Engineer: What surface does this 70-residue minibinder cover on its target, a DinB-like domain-containing protein from Acidobacteriota?

The target sequence: MNQNLYNVIDEMTEIGQRAESTFGHLSATQINWKPSADGWSVGQCFEHLIKSNVLFYDDLERIASGDRKNSFLENYSPLSSLFGNLLINSLKKDARKFKTPTKKIVPPSEIDANIVELFAAHQTDLIEKIKRTETADWRKVKVTSPFMKLITYKLSDGFQVIVEHEKRHVRQAERVLNADDFPKN

The starting binder: SLDGMSISELFERFLEIEYKMDDDDDDDEEEEELEAQQAEIVYKLAEKLLKDPKNLKEFKKEISEFAENI

The predicted pose of the binder on its target:
Amino acid sequence: MNQNLYNVIDEMTEIGQRAESTFGHLSATQINWKPSADGWSVGQCFEHLIKSNVLFYDDLERIASGDRKNSFLENYSPLSSLFGNLLINSLKKDARKFKTPTKKIVPPSEIDANIVELFAAHQTDLIEKIKRTETADWRKVKVTSPFMKLITYKLSDGFQVIVEHEKRHVRQAERVLNADDFPKN
Amino acid sequence: SLDGMSISELFERFLEIEYKMDDDDDDDEEEEELEAQQAEIVYKLAEKLLKDPKNLKEFKKEISEFAENI
Repeated sequence: MNQNLYNVIDEMTEIGQRAESTFGHLSATQINWKPSADGWSVGQCFEHLIKSNVLFYDDLERIASGDRKNSFLENYSPLSSLFGNLLINSLKKDARKFKTPTKKIVPPSEIDANIVELFAAHQTDLIEKIKRTETADWRKVKVTSPFMKLITYKLSDGFQVIVEHEKRHVRQAERVLNADDFPKN
Repeated sequence: SLDGMSISELFERFLEIEYKMDDDDDDDEEEEELEAQQAEIVYKLAEKLLKDPKNLKEFKKEISEFAENI
């Protein structure tokens, strides 16, 4: 059994559980409260994560079915290990936001009040898609970042990118929750 | 030529080629040429990283800035 798979699944399960326990009781007003004109609400953090993660779905499903081949750059880029390592380590740090690299992952201003429930369901579905890749060789299968196609890395690094990206935006949501002027209702 | 380009310029050149590939119903021959050009850029990046520690610093900065925006 692939130990990296179990570690990724454990971390993602914990993230989903933490999201529900920490944010699952929030009202629509609390979900959509923004700490500043440029700051994201709790809801926007979770919507952004869903929008980002679903961009991997086509690759995950094709890997699981065996219908996927690496692209030329995925096979032959000499930089894939460096990309994976640098990106994972950079995501462990809190972001200074300047601009989002693609509009596909920009959350709308108003978020559905049940977004935390939607994220929990999303997390379950994503974990199942990841589990279905168990038989693939995670070290030989490469993926391309959906956010910048120059960036390729092995599948196992891609899962760790997802984990660290989720942790970053959950921490961001926790900071919003703990803001002095966060509404009590 | 690629030899005179900075790390940042090589990133930008890669993206320019990507936009060309998205822009059309490619014939397969044009797409293969564009993919070959992208591969040359990746190998040039690797070559530059090996030759000069300043290039590695710039490369790390590009990846870190990308990561801050997602």

Analyst: A mostly hydrophobic one, made of leucines and phenylalanines on the target's helices and nonpolar side chains in the neighbouring loops. All three binder helices rest on it, and the binder's last residue reaches the target's histidines. The structures and binding changes here are all computed, with none measured.

Engineer: Binder L49, in helix 2, only grazes target L79 and L82. What's the likely effect of L49F?

Analyst: Likely a loss in binding, so the starting design remains the current lead. The ring packs against both leucines, but binder F14, A39 and V42 each lose a contact. The extra bulk may unsettle the fit, despite some gains elsewhere.

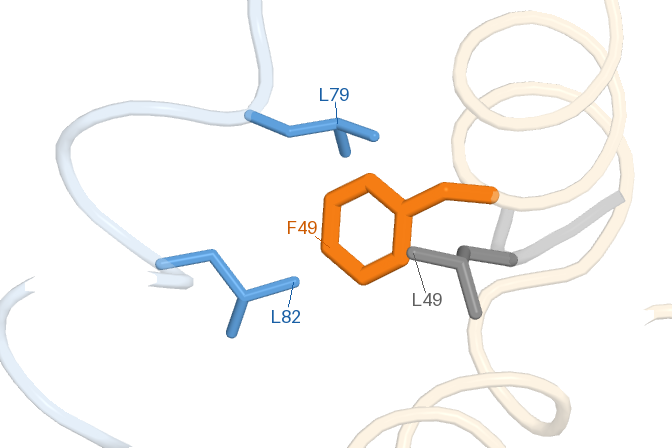
L49F beside target L79 and L82, with the old side chain gray, the new one orange and target residues blue. Only one of the repeated predictions is pictured each time, with dashes for its possible hydrogen bonds; the discussion ignores those that don't recur across predictions.

Engineer: Binder Y43, also in helix 2, rests on target P78 and hydrogen-bonds to the backbone of Y76. Would Y43F be expected to raise or lower binding?

Analyst: Raise it, most likely, and this mutant becomes the current lead. The hydrogen bond goes with the hydroxyl, but the ring lies against both Y76 and P78. This patch seems to reward nonpolar contact more than that bond.

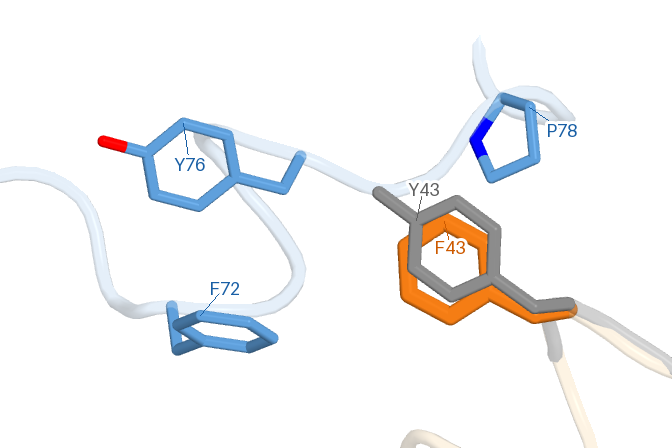
Y43F with target F72, Y76 and P78.

Engineer: Binder L15 in helix 1 touches target M148, and binder E68 in helix 3 forms a salt bridge with target R96. Does L15R with E68D weaken or strengthen binding?

Analyst: It's predicted to strengthen it, and both substitutions join Y43F in the current lead. R15 still touches M148, while the shorter D68 trades the salt bridge for contact with target A95. The backbone of binder I70 gains a hydrogen bond to target R168. The binder's tail may sit better, though neither substitution can be credited alone.

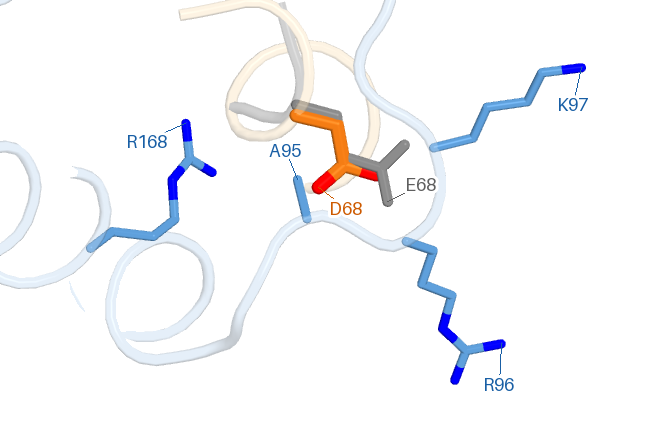
E68D with target A95, R96, K97 and R168.

Engineer: Binder E18, in helix 1, leans on target K149, as D68 does on A95. Is E18H with D68N an improvement or a regression?

Analyst: A regression in predicted binding, so neither is kept. H18 stays on K149, but N68 only brushes target A95, K97, F98 and R168. Removing two negative charges near lysines and arginine may be the cost, with each one's share unknown.

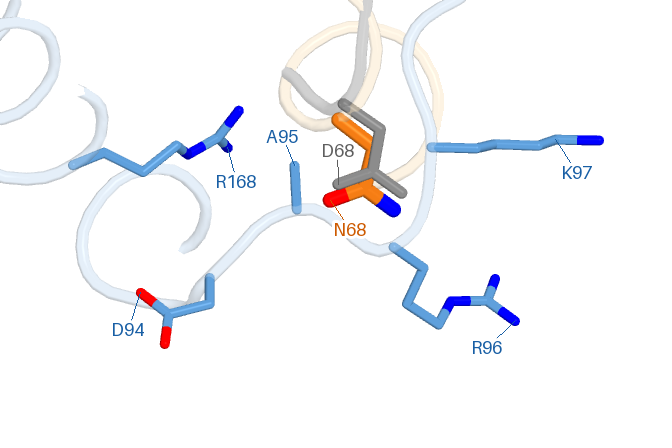
D68N with target D94, A95, R96, K97 and R168.

Engineer: Binder F66, in helix 3, sits among target L87, F147, M148 and I151. Assume F66P is introduced. Is binding predicted to drop?

Analyst: Yes, predicted to drop sharply, and the current lead stands. The binder shifts, leaving the proline skimming target A95, R96 and K97, while binder L45 and F59 lose target L79. Proline removes a large hydrophobic anchor and lacks the backbone NH a helix needs, and both probably matter.

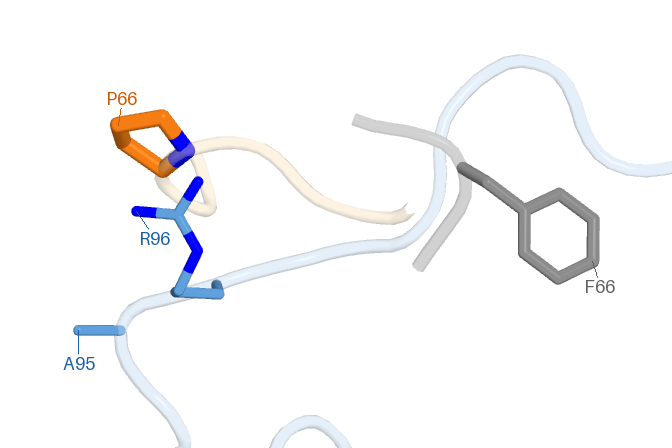
F66P near target A95 and R96, with the old binder laid onto the new pose.

Engineer: Binder F14, in helix 1, contacts target L73, K149 and L150. What's the likely effect of F14H?

Analyst: Likely no real change, so F14 stays. Histidine holds K149 and L150 but lets go of L73, which binder A39 picks up. A smaller, more polar ring appears adequate here.

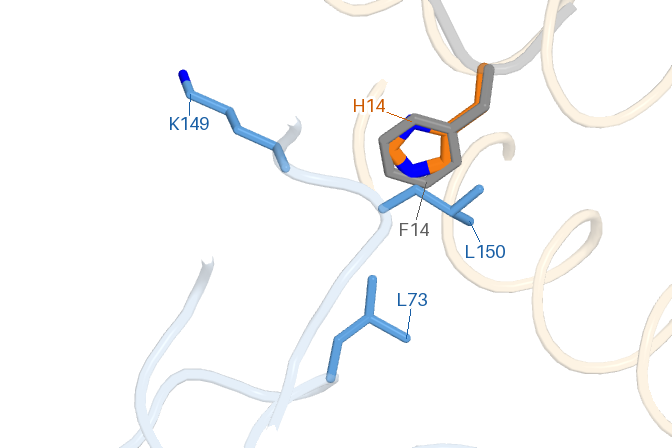
F14H with target L73, K149 and L150.

Engineer: Binder F43 covers target Y76 and P78, and binder F59 in helix 3 spans target L79, L82, F83 and L86. Would F43I with F59L be expected to raise or lower binding?

Analyst: Lower it, most likely, so both rings stay. I43 no longer reaches Y76, L59 misses L79, and binder A46 comes off P78. The smaller side chains probably cover this hydrophobic stretch less fully, though either could dominate the loss.

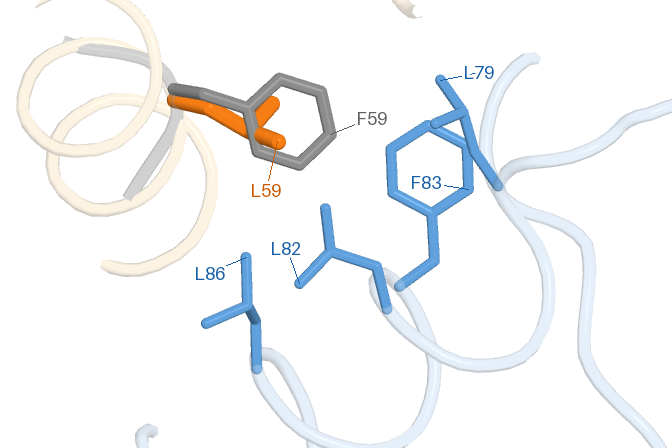
F59L with target L79, L82, F83 and L86.

Engineer: Binder K20, in helix 1, has no lasting contact with the target. Does K20A weaken or strengthen binding?

Analyst: Neither; predicted binding is steady, and K20 is retained. Alanine makes no consistent contact either, as suits a position outside the interface.

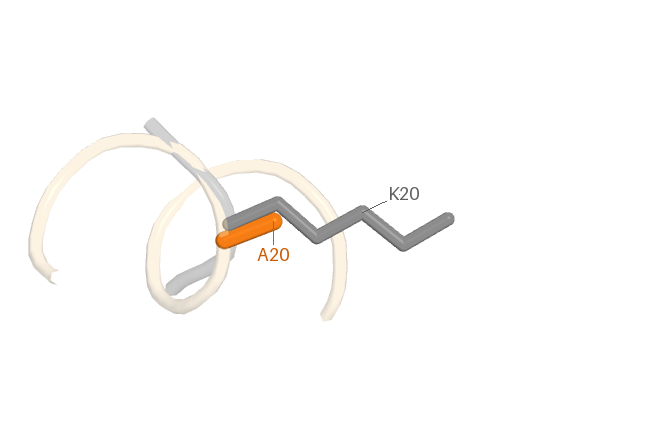
K20A, with no target residue close enough to be drawn.

Engineer: Binder A67, in helix 3, touches target S90 and L91, and its backbone hydrogen-bonds to target R168. With F59 still on its hydrophobic patch, is F59L plus A67I an improvement or a regression?

Analyst: A predicted regression, and the pair is dropped. L59 loses target L79 and F83. I67 keeps L91 and the hydrogen bond but leaves S90, while binder D68 and I70 lose target A95 and L91 respectively. The branched side chain may crowd the tail. F59L is also suspect, appearing in two weaker mutants, though in neither alone.

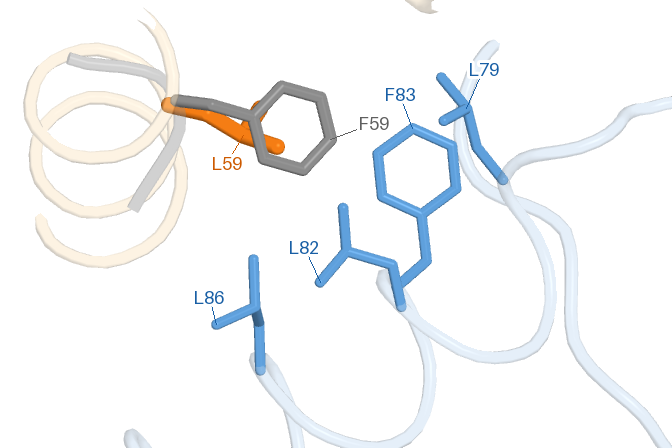
F59L in this double mutant, with target L79, L82, F83 and L86.

Engineer: Binder I63, in helix 3, nestles among target F83, L86, L87 and I151. Given I63F, is binding predicted to drop?

Analyst: Yes, predicted to drop a long way, so I63 stays. The ring touches the same residues, but binder L45 and F59 lose target L79, and binder F14 loses target L73. Despite new contacts elsewhere, phenylalanine seems too bulky to let its neighbours settle.

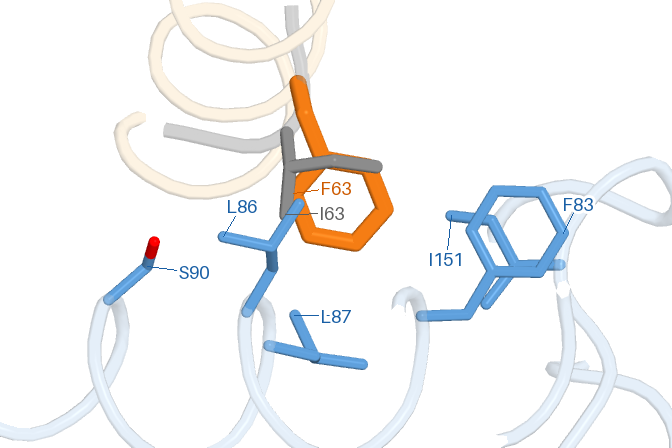
I63F with target F83, L86, L87, S90 and I151.

Engineer: Next along the helix, binder S64 hardly reaches target S90. What's the likely effect of S64D?

Analyst: Likely no real change, and it isn't carried forward. Aspartate hydrogen-bonds to S90, but that may only repay the cost of displacing water from both groups.

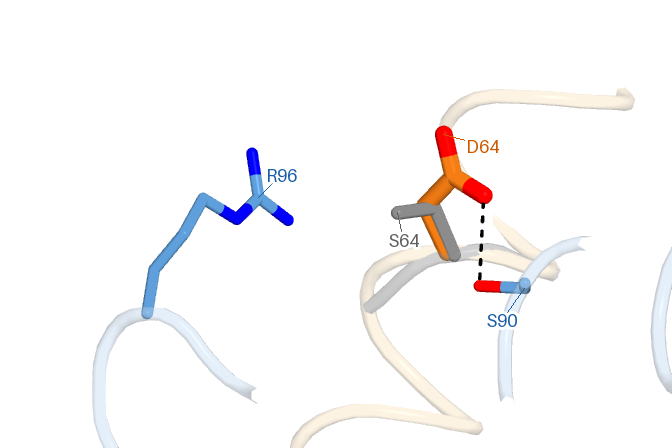
S64D with target S90 and R96.

Engineer: Binder F14 is still on target L73, K149 and L150, and binder S64 near target S90. Would F14H and S64D together be expected to raise or lower binding?

Analyst: Neither; they would likely leave it unchanged, so the current lead holds. H14 again loses L73, and D64 bonds to S90. Binder E18 gains a hydrogen bond to K149's backbone, while binder A67 slips off S90. These small trades apparently cancel.

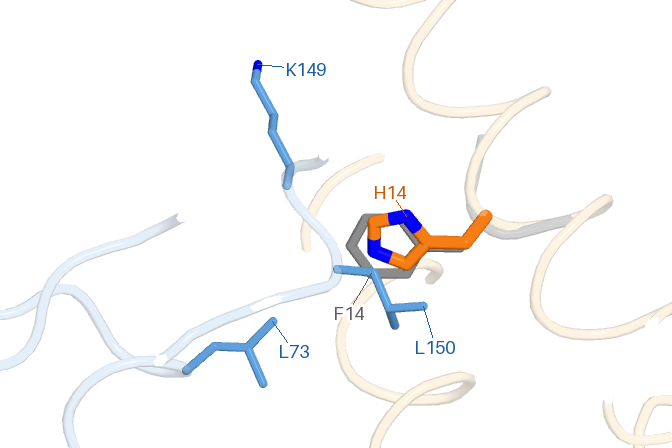
F14H in this double mutant, with target L73, K149 and L150.

Engineer: In binder helix 2, F43 lies on target Y76 and P78, and A46 on target P78 and L79. Does F43L with A46L weaken or strengthen binding?

Analyst: It's predicted to weaken it greatly, and neither is kept. L43 holds only Y76, while L46 touches the same residues as alanine. Binder D68 gains a salt bridge to target R96, but binder I70 loses its bond to target R168. Leucine may overfill the space at 46, though that can't be separated from losing the ring at 43.

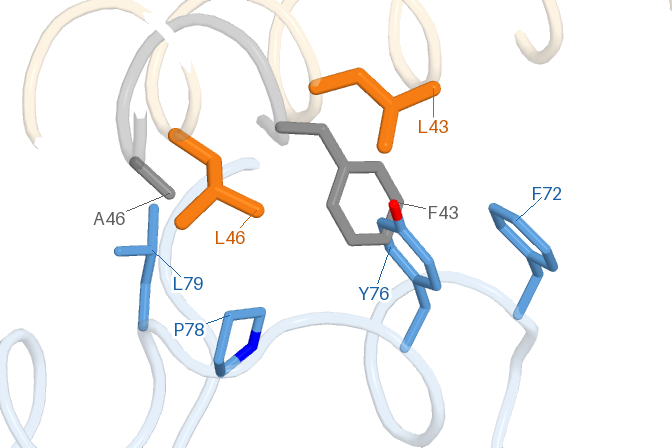
A46L and F43L with target F72, Y76, P78 and L79.

Engineer: Binder L56, in helix 3, just brushes target L82. Is L56Y an improvement or a regression?

Analyst: Neither; it's predicted to perform on par, so L56 remains. Tyrosine packs against L82, but perhaps too near the rim of the interface to matter.

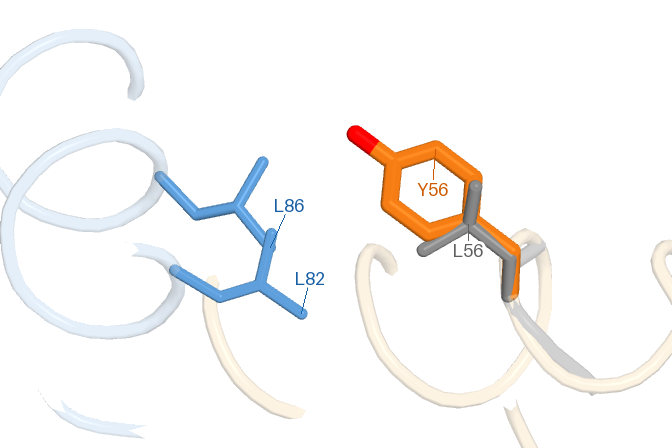
L56Y with target L82 and L86.

Engineer: Binder M21 in helix 1 has no stable target contact, and binder N69 in helix 3 rests on target K99. Assume M21Q and N69E are introduced. Is binding predicted to drop?

Analyst: No, predicted to stay level, and neither is adopted. Q21 grazes target K149, and E69 stays on K99. Target R168 gains a salt bridge with binder D68 but loses its bond to binder I70, possibly an even exchange.

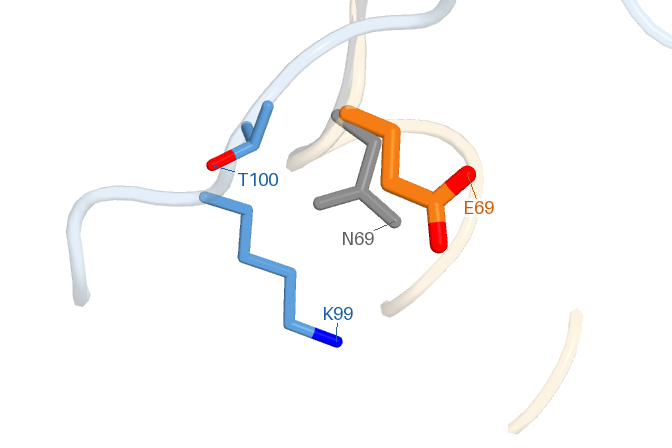
N69E with target K99 and T100.

Engineer: Which design comes out best overall?

Analyst: The one carrying L15R, Y43F and E68D. It's predicted to bind far better than the start, with a confidently modelled interface.

Its sequence: SLDGMSISELFERFREIEYKMDDDDDDDEEEEELEAQQAEIVFKLAEKLLKDPKNLKEFKKEISEFADNI

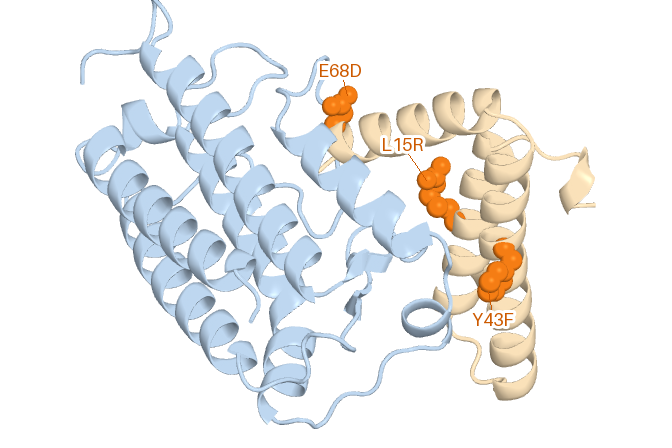
The final complex, with the target pale blue, the binder pale orange and the side chains from L15R, Y43F and E68D as orange spheres.

Engineer: So what does this target want from a binder?

Analyst: The predictions favor closely fitted hydrophobic side chains. Binder F59, I63 and F66 carry the core, over the target's helix from L79 to L87 and its loop from F147 to I151. Helix 2 adds V42 and L45, with phenylalanine preferred to tyrosine at 43 and probably a small residue at 46. In helix 1, F11 and F14 cover that loop, and histidine is tolerated at 14.

At the binder's tail, they favor keeping A67 and I70, whose backbones bond to target R168. Aspartate at 68 with arginine at 15 is favored as a pair, and the acids at 18 and 68 look worth retaining.

They argue against proline at 66, phenylalanine at 49 or 63 and, less certainly, shrinking the rings at 43 and 59 or enlarging the alanines at 46 and 67. Extra contacts at 56 and 64 bring no predicted gain.